Design review of a minibinder against a dinoflagellate UDP-glucose/GDP-mannose dehydrogenase domain

The binder covered a mostly helical surface of the target, where arginines lay among aromatic side chains and a leucine, bordered by a loop carrying aspartate, glycine and phenylalanine. The target was a UDP-glucose/GDP-mannose dehydrogenase C-terminal domain-containing protein from Dinophyceae, possibly just one domain of it. All structures and outcomes here were computed, and none was tested experimentally.

Target sequence: MLVNETMPDCVVEQAKRELALSGRTLAGVKCGVLGMAFKPNNDDWRESLAFKLRRLLLWEGAEVICTDVYLQRDGFVGLKQLLEEADFIFVGCPHAEYSKISFRTEQKVFDCWGFFVDAQLVVH

Starting binder, 93 residues: GKSDLKNLFDDLLDFEYYLFFFDDFDFESAMKFLDDLAKKYEKNPVLKKALEKFKKKFEKYFDEHGKEKLFEEFESLLAKFFKFIRKAEKKNQ

Folding the sequences together gives this model.
């Protein structure tokens, strides 16, 4: 699946529509961004779809936590903590290490990369 | 209105990126960046006031703690900042 610079906008809008079915918004929703890797140079936002995704979620008022198996930053959490705490999970960067994740049935997974093969475990 | 708010949102996240990923983006560079943003948005009194408050809280935290847990504190300040502004703009619609 080709992912372009508009895909973070699309997944956030999809999440908003999902919540609107039950009269909710993203405000206060515990969101996790799975994978944050980017190229830390020149601050080109086009090369960091995960950071654009985080920006959009913050804009909507979500409570956002982030993890990355390779990128270590103060304020990022471990994978285990993210999977325990987040209700909405957005694939920011599809690291191969994430292919074995088993999501809880109450978690909503938004995967603009098409990384998780079983799409039925992703937003219904 | 919304264009300015969205641009400021992006500018502050760029500030965060510089602060945490570039070793030579020191405190002086950070304060100048925030001053430049205040000037950029000076004709929007809501944004100007909010930026002045943000800068004060950031400066106080940095002065007291340096970079220790600055990412988490900055994230908290940023979240509160945009929540406040979005709420204020909704009331004006």
């Amino acid at each position: 699946m080709l992912v372009n610079e508009t895909m973070p906008d699309c997944v956030v809008e999809q999440a908003k529509r999902e919540l609107a079915l039950s009269g909710r918004t993203l405000a206060g929703v515990k969101c996790g961004v799975l994978g944050m890797a980017f190229k830390p140079n020149n601050d080109d936002w086009r090369e960091s779809l995960a950071f654009k995704l985080r920006r959009l979620l913050l804009w909507e008022g979500a409570e956002v936590i982030c993890t990355d198996v390779y990128l270590q930053r103060d304020g990022f959490v471990g994978l285990k903590q993210l999977l325990e705490e987040a209700d909405f999970i957005f694939v920011g960067c599809p690291h191969a290490e994430y292919s074995k994740i088993s999501f809880r049935t109450e978690q909503k997974v938004f995967d603009c990369w098409g990384f998780f093969v079983d799409a039925q475990l992703v937003v219904h | 209105g919304k264009s300015d708010l969205k641009n400021l949102f992006d500018d502050l996240l760029d500030f965060e990126y510089y602060l945490f990923f570039f070793d030579d983006f020191d405190f002086e560079s950070a304060m100048k960046f925030l001053d430049d943003l205040a000037k950029k948005y000076e004709k929007n009194p809501v944004l100007k006031k909010a930026l002045e408050k943000f800068k004060k809280k950031f400066e106080k935290y940095f002065d007291e703690h340096g970079k220790e847990k600055l990412f988490e504190e900055f994230e908290s300040l940023l979240a509160k900042f945009f929540k406040f502004i979005r709420k204020a703009e909704k009331k004006n619609q």

The binder met this surface with helices 1 and 4. Each design was made from the running best, initially the starting binder, and compared with it. All mutations were in the binder.

Design 1. L13W/L70Y was predicted to destabilize the complex. In helix 1, L13 had rested against target R55, while L70 in helix 4 only grazed target D74. The variant could not be placed reliably, so its contacts were unknown. Tryptophan may have been too bulky beside R55, though the tyrosine could also have contributed. Both mutations were dropped.

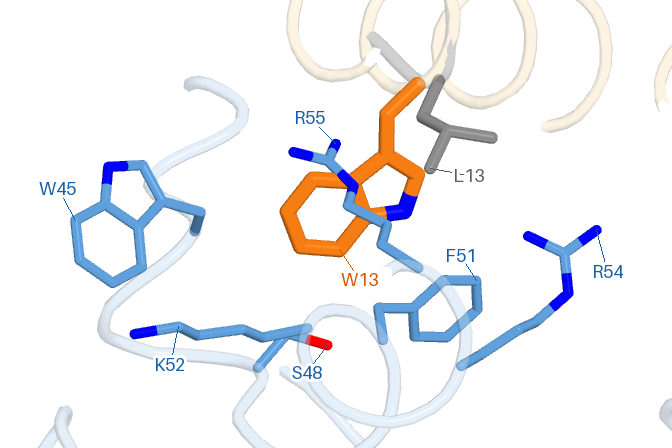
L13->W laid onto the earlier pose near target F51, R54 and R55, with the old side chain gray, the new one orange and target residues blue. Dashes in these pictures mark polar contacts in a single prediction; the text goes by what most predictions agree on, which may be fewer bonds.

Design 2. Following E16Y/Y17H/E75W, the modeled complex was less stable. E16 in helix 1 and E75 in helix 4 had both formed salt bridges with target R54, and Y17 had brushed target P40. No dependable pose emerged. Replacing both carboxylates with neutral rings plausibly left R54 without a charge partner, and the set was discarded.

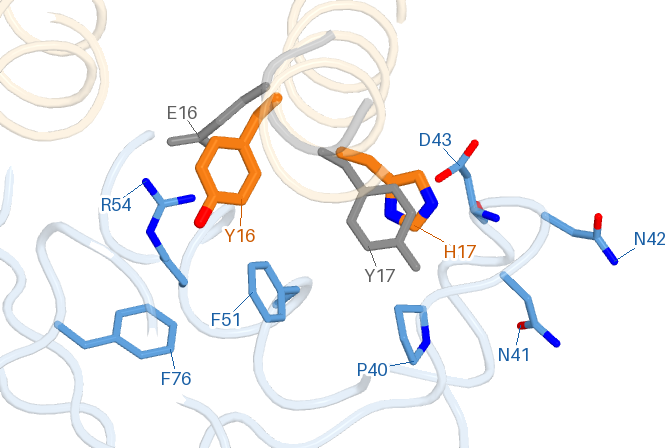
Y17->H and E16->Y laid onto the earlier pose near target P40, F51 and R54.

Design 3. The D10Q/F22K variant was predicted to bind less strongly than the running best. D10 in helix 1 had paired with target R55, and the loop residue F22 had lightly touched target N42. The new pose was uncertain. Glutamine can hydrogen-bond but cannot balance an arginine's charge, and lysine added positive charge near a site already rich in it. Neither was kept.

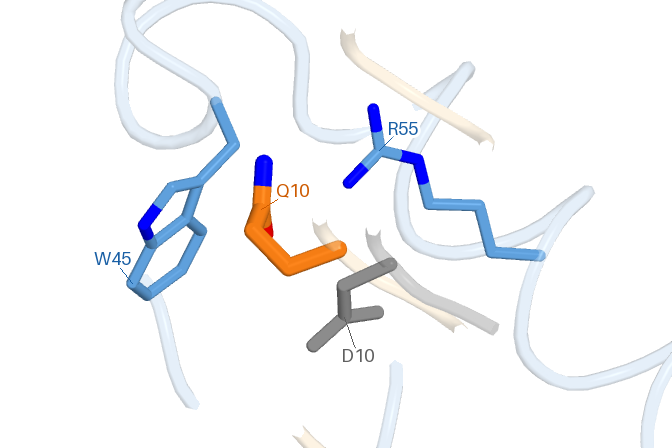
D10->Q laid onto the earlier pose near target W45 and R55.

Design 4. Modeling suggested that K6E/F71H loosened binding. K6 in helix 1 had made no consistent contact, whereas F71 in helix 4 had lain across the target loop at D74, G75 and F76. A smaller, more polar histidine may have covered that loop poorly, but the variant had no trustworthy pose to show it. The starting binder stayed in place.

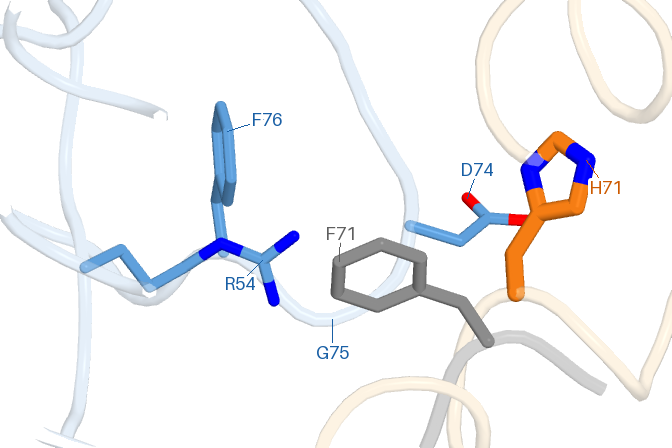
F71->H beside target D74, G75 and F76.

Design 5. With L5R/R86E in the binder, predicted affinity fell. L5 in helix 1 and R86 in helix 4 had both leaned on target W59, and R86 had also hydrogen-bonded to its backbone. The variant's placement was unresolved. Glutamate cannot donate that bond, and arginine made position 5 much less hydrophobic, so either could have hurt. Both were rejected.

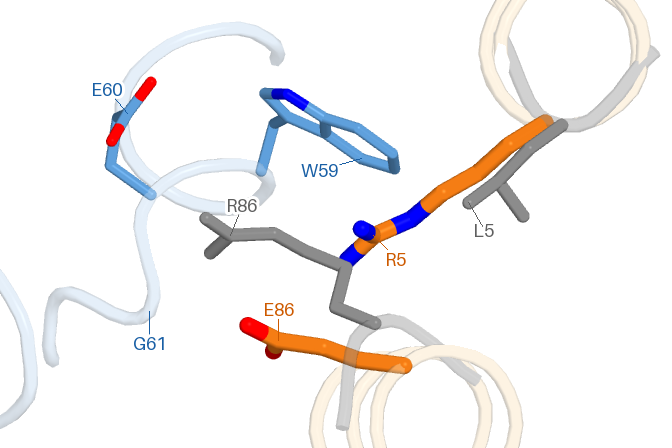
R86->E and L5->R laid onto the earlier pose near target W59, E60 and G61.

Design 6. For K6I/E72D, the computed binding verdict was a worsening. K6 had held no stable contact, and E72 in helix 4 had sat against target G75. Aspartate kept the charge with less reach and a weaker preference for helices. With no reliable pose, the contacts did little to explain the loss, and the pair was dropped.

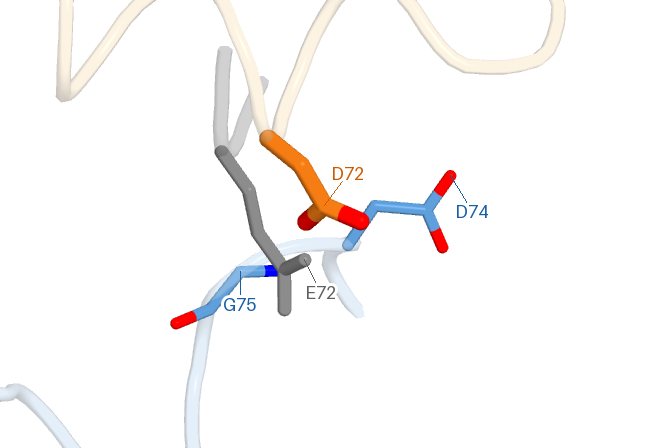
E72->D beside target D74 and G75.

Design 7. E68D/F82V was predicted to stabilize the complex. Loop position 68 made no consistent contact with either acid. F82 in helix 4 had made none either, but V82 lightly touched target L58 and W59. The smaller side chain may have let the helix settle against this hydrophobic patch, though so faint a contact explained little and neither mutation was tested alone. This became the running best.

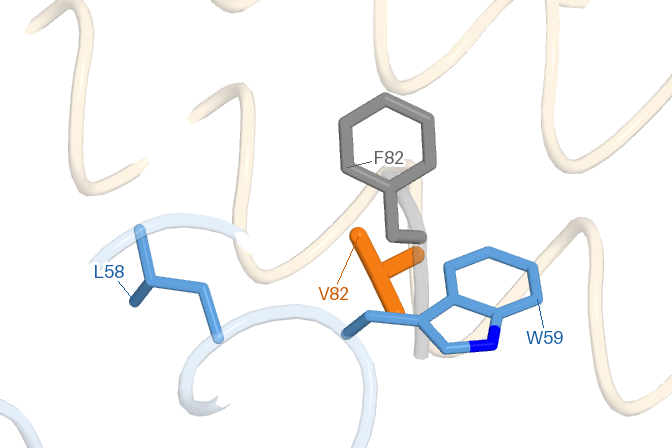
F82->V beside target L58 and W59.

Design 8. Following F9S/E75Y, the complex was computed to be less stable. F9 in helix 1 had nestled against target R55, L58 and W59, and E75 had paired with target R54. The variant lacked a credible pose. Serine offered almost no nonpolar surface and tyrosine no charge, so two kinds of interaction were probably lost together. Design 7 was retained.

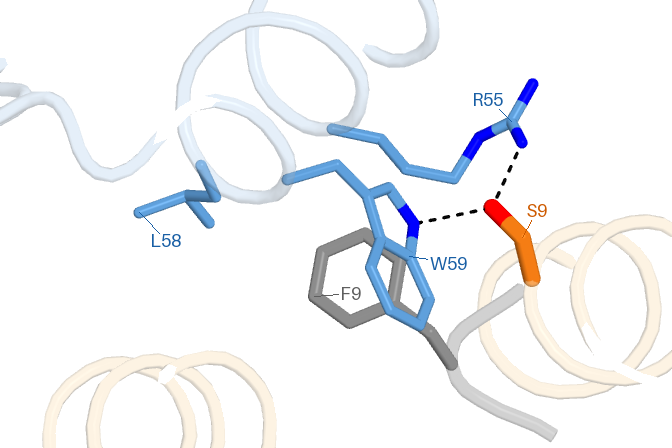
F9->S beside target R55, L58 and W59.

Design 9. The F9I/E16W/Y17Q variant was predicted to bind far less strongly. In the running best, Y17 lay against target W45 and F51, while F9 met the L58/W59 patch and E16 paired with target R54. No firm pose was found. Isoleucine stayed hydrophobic, but the set removed two contacting rings and a salt bridge, any of which could have mattered. It was discarded.

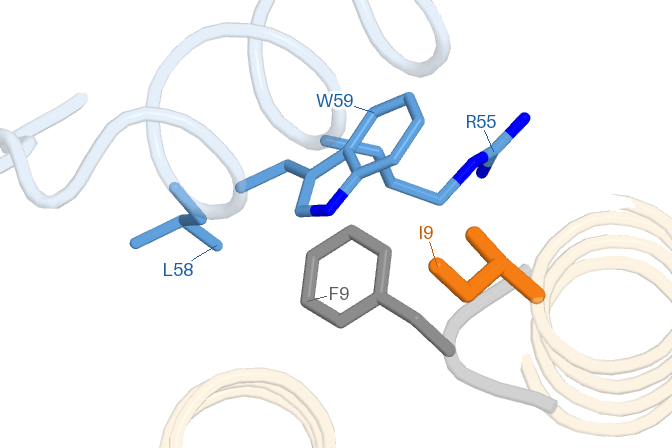
F9->I beside target R55, L58 and W59.

Design 10. The modeling suggested that L78K/R86N greatly loosened binding. L78 in helix 4 had no regular target contact, so lysine there may have disturbed the binder's own packing. Asparagine was probably too short to copy R86, which both lay along target W59 and reached its backbone. The pose was too uncertain to settle either idea, and neither mutation was kept.

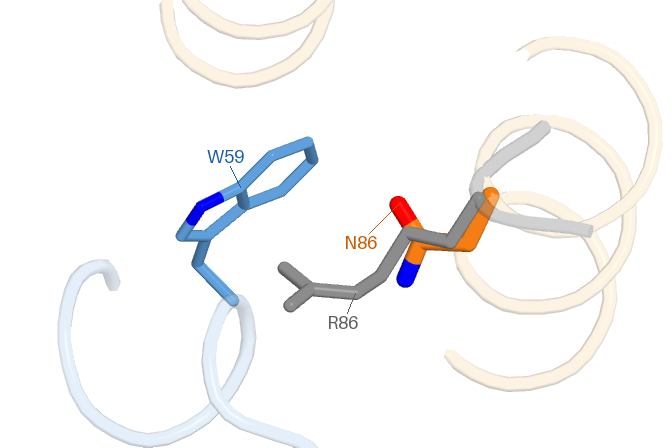
R86->N laid onto the earlier pose near target W59.

Design 11. With Y18L/F22H in the binder, predicted affinity held about level. Y18 in helix 1 had skimmed target W45, and L18 lost that contact. F22 had packed against the same tryptophan, which H22 only brushed. These contacts apparently contributed little in this background. Design 7 remained the running best.

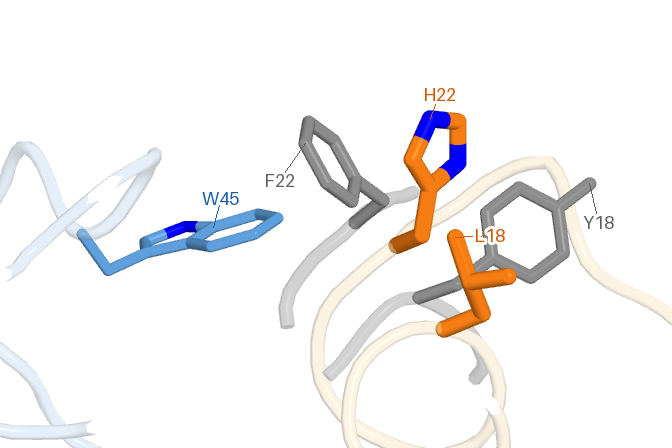
F22->H and Y18->L beside target W45.

Design 12. For L5M/D14S/R86L, the predicted binding verdict was much worse. L5 had by then only grazed target W59, but D14 in helix 1 had a salt bridge with target R55, and R86 had its bond to the W59 backbone. Serine lacks the charge and leucine the side-chain donor, which could explain why no convincing pose formed. All three were dropped.

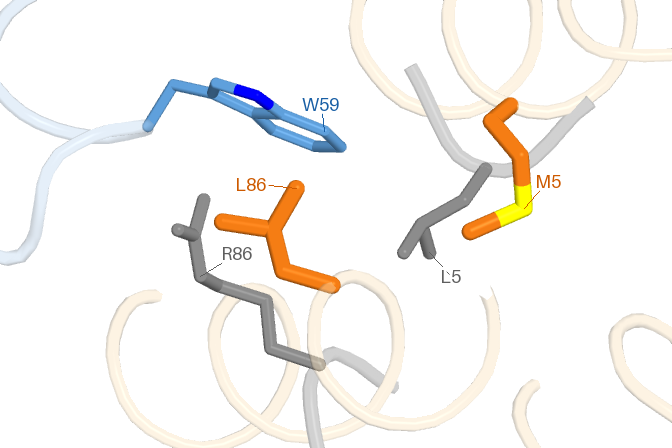
R86->L and L5->M beside target W59.

Design 13. Y17T/E75D was predicted to destabilize the complex, and the variant could not be positioned with confidence. Threonine had little surface to replace the Y17 ring against target W45 and F51. Aspartate preserved the charge that E75 had offered target R54, but on a shorter arm. Their effects were not separable, and both were set aside.

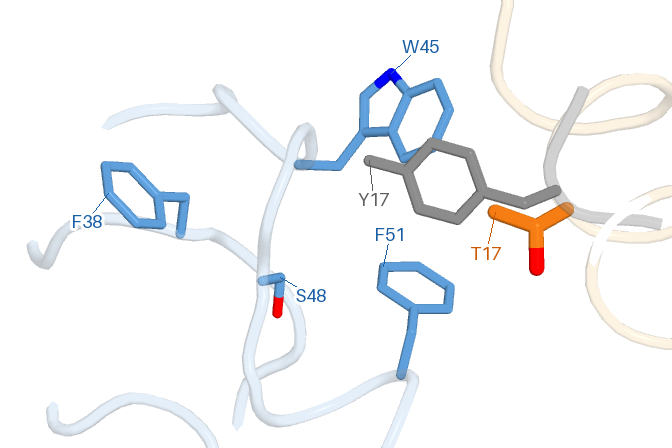
Y17->T beside target F38, W45, S48 and F51.

Design 14. Following F22M/R86K, the modeled complex was more stable. M22 showed no consistent contact where F22 had met target W45. K86 kept both the packing against target W59 and the bond to its backbone, as suits a long side chain ending in a donor. The contacts showed why lysine could be tolerated but did not account for the gain. Both mutations were carried forward as the running best.

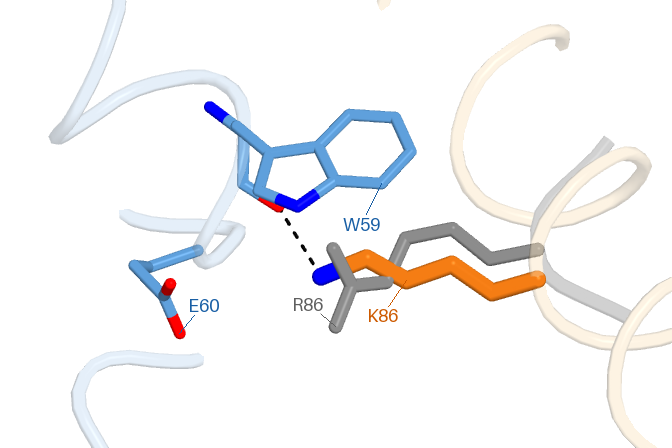
R86->K beside target W59 and E60.

Design 15. The F9V/Y18D variant was expected to bind far less strongly than the running best and gave no dependable pose. Valine was probably too small to span target R55, L58 and W59 as F9 had. Y18 had no persistent contact at this stage, although aspartate could have weakened helix 1. Design 14 stood.

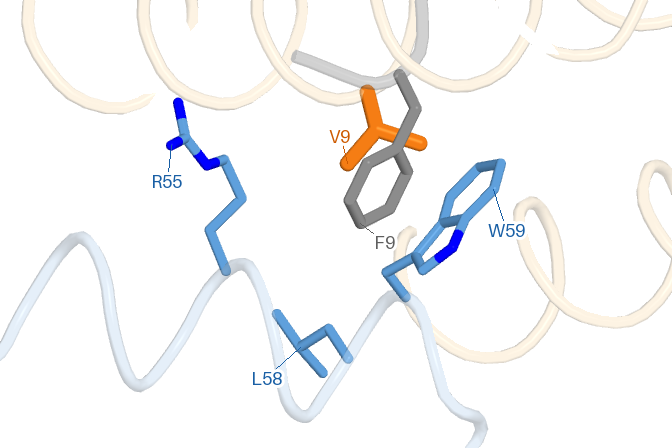
F9->V beside target R55, L58 and W59.

Design 16. Modeling indicated that F9V/L13V loosened binding sharply. Both mutations shortened helix 1 side chains that had rested on target R55, and F9 had also covered target L58 and W59. The new placement was unreliable. F9->V was shared with design 15, which cast suspicion on the lost ring without isolating it. The pair was rejected.

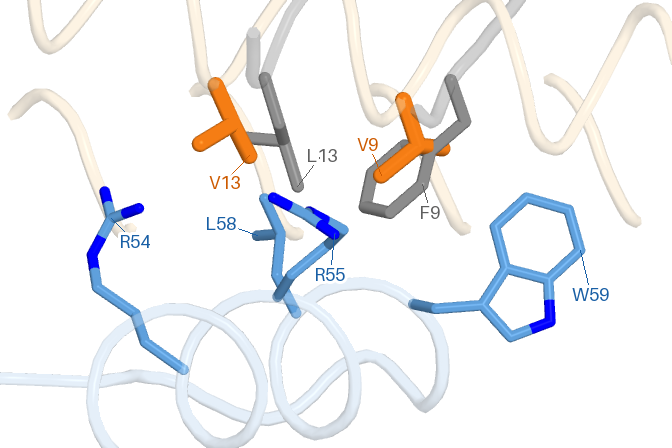
L13->V and F9->V beside target R54, R55, L58 and W59.

Design 17. With M22V/E75D in the binder, predicted affinity fell steeply. Yet D75 kept the salt bridge to target R54, and V22 packed against target W45, where M22 had made no consistent contact. Binder F21 also gained packing on W45, and binder V82 on target W59. The contacts did not explain the loss, a reminder that more of them need not mean a better design. Neither mutation was kept.

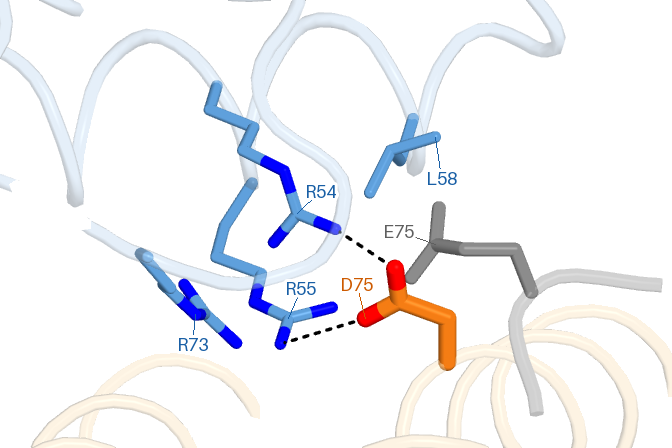
E75->D beside target R54, R55, L58 and R73.

Design 18. For K2M/L13V/K83R, the computed binding verdict was a large improvement. Positions 2 and 83, in helices 1 and 4, had no steady contact before or after, and V13 rested on target R55 as L13 had. Elsewhere, binder D10 gained a backbone hydrogen bond with R55, and binder Y17 gained one to the target F51 backbone along with packing on target R54. Binder F21 lost its contact with target R73. Valine may have let helix 1 sit closer, though it had not rescued design 16 and the credit belonged to the set. This became the running best.

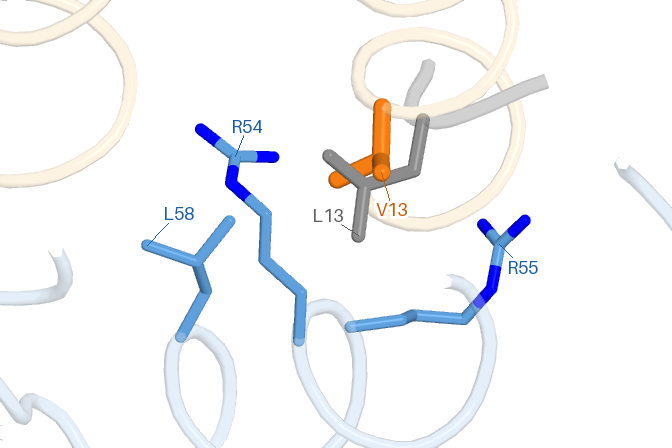
L13->V beside target R54, R55 and L58.

Design 19. L8M/Y17L/Y18D was predicted to destabilize the complex severely. Position 8 in helix 1 had no consistent contact either way. Y17 had packed against target W45, F51 and R54 and hydrogen-bonded to the F51 and R55 backbones, whereas L17, lacking ring and hydroxyl, only packed against R46 and F51. D18 formed a new salt bridge with target R46, and binder F21 picked up target W45 and R73. However, binder F20 lost its packing on target D74 and its backbone bonds to D74 and G75. The lost contacts apparently outweighed the new ones, and the set was dropped.

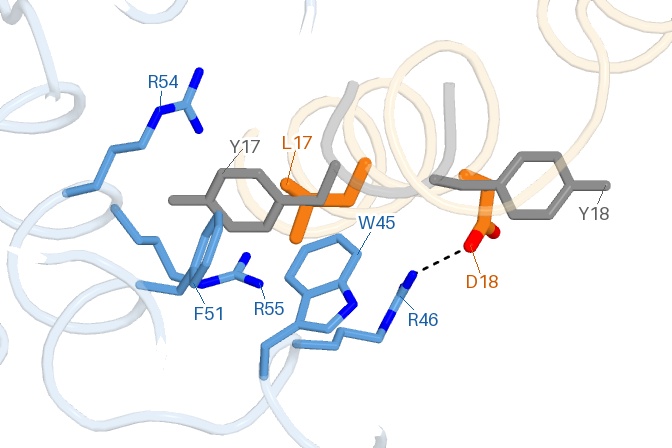
Y17->L and Y18->D beside target W45, R46, F51, R54 and R55.

Design 18 was the best overall, with a confidently modeled interface and predicted binding far better than the start. It carried K2M/L13V/F22M/E68D/F82V/K83R/R86K.

Final sequence: GMSDLKNLFDDLVDFEYYLFFMDDFDFESAMKFLDDLAKKYEKNPVLKKALEKFKKKFEKYFDEHGKDKLFEEFESLLAKFVRFIKKAEKKNQ

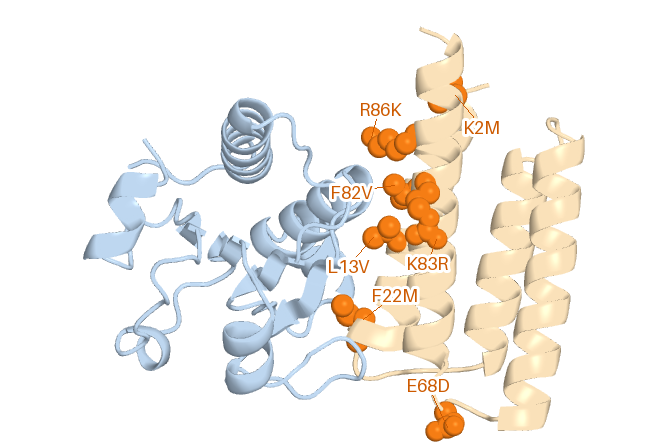
The whole final complex, with the target pale blue, the binder pale orange and side chains that differ from the start as orange spheres.

The predictions favored acids facing the target's two central arginines: binder D10 and D14 for R55, and E16 and E75 for R54. They also favored phenylalanine at binder position 9 against target L58 and W59, and a long hydrogen-bond donor, lysine or arginine, at 86. In the final model, binder K6, V82 and I85 added packing around W59, and the compact V13 sat against R55.

At the target's aromatic patch, they favored tyrosine at binder position 17, with its ring for packing and its hydroxyl for backbone bonds. Binder F21 met target M36, F51, R54, G75 and F76, and M22, despite its earlier lack of steady contact, met F38, W45 and F51 in the final model. The target's D74/G75 loop was held by binder F20 and F71 and by a salt bridge from K67.

Every mutation came with others, so the cautions are inferences. The predictions disfavored designs that neutralized the four acids, shortened E75, replaced F9, Y17 or F71, put tryptophan at 13, or placed an acidic, short or purely hydrophobic side chain at 86.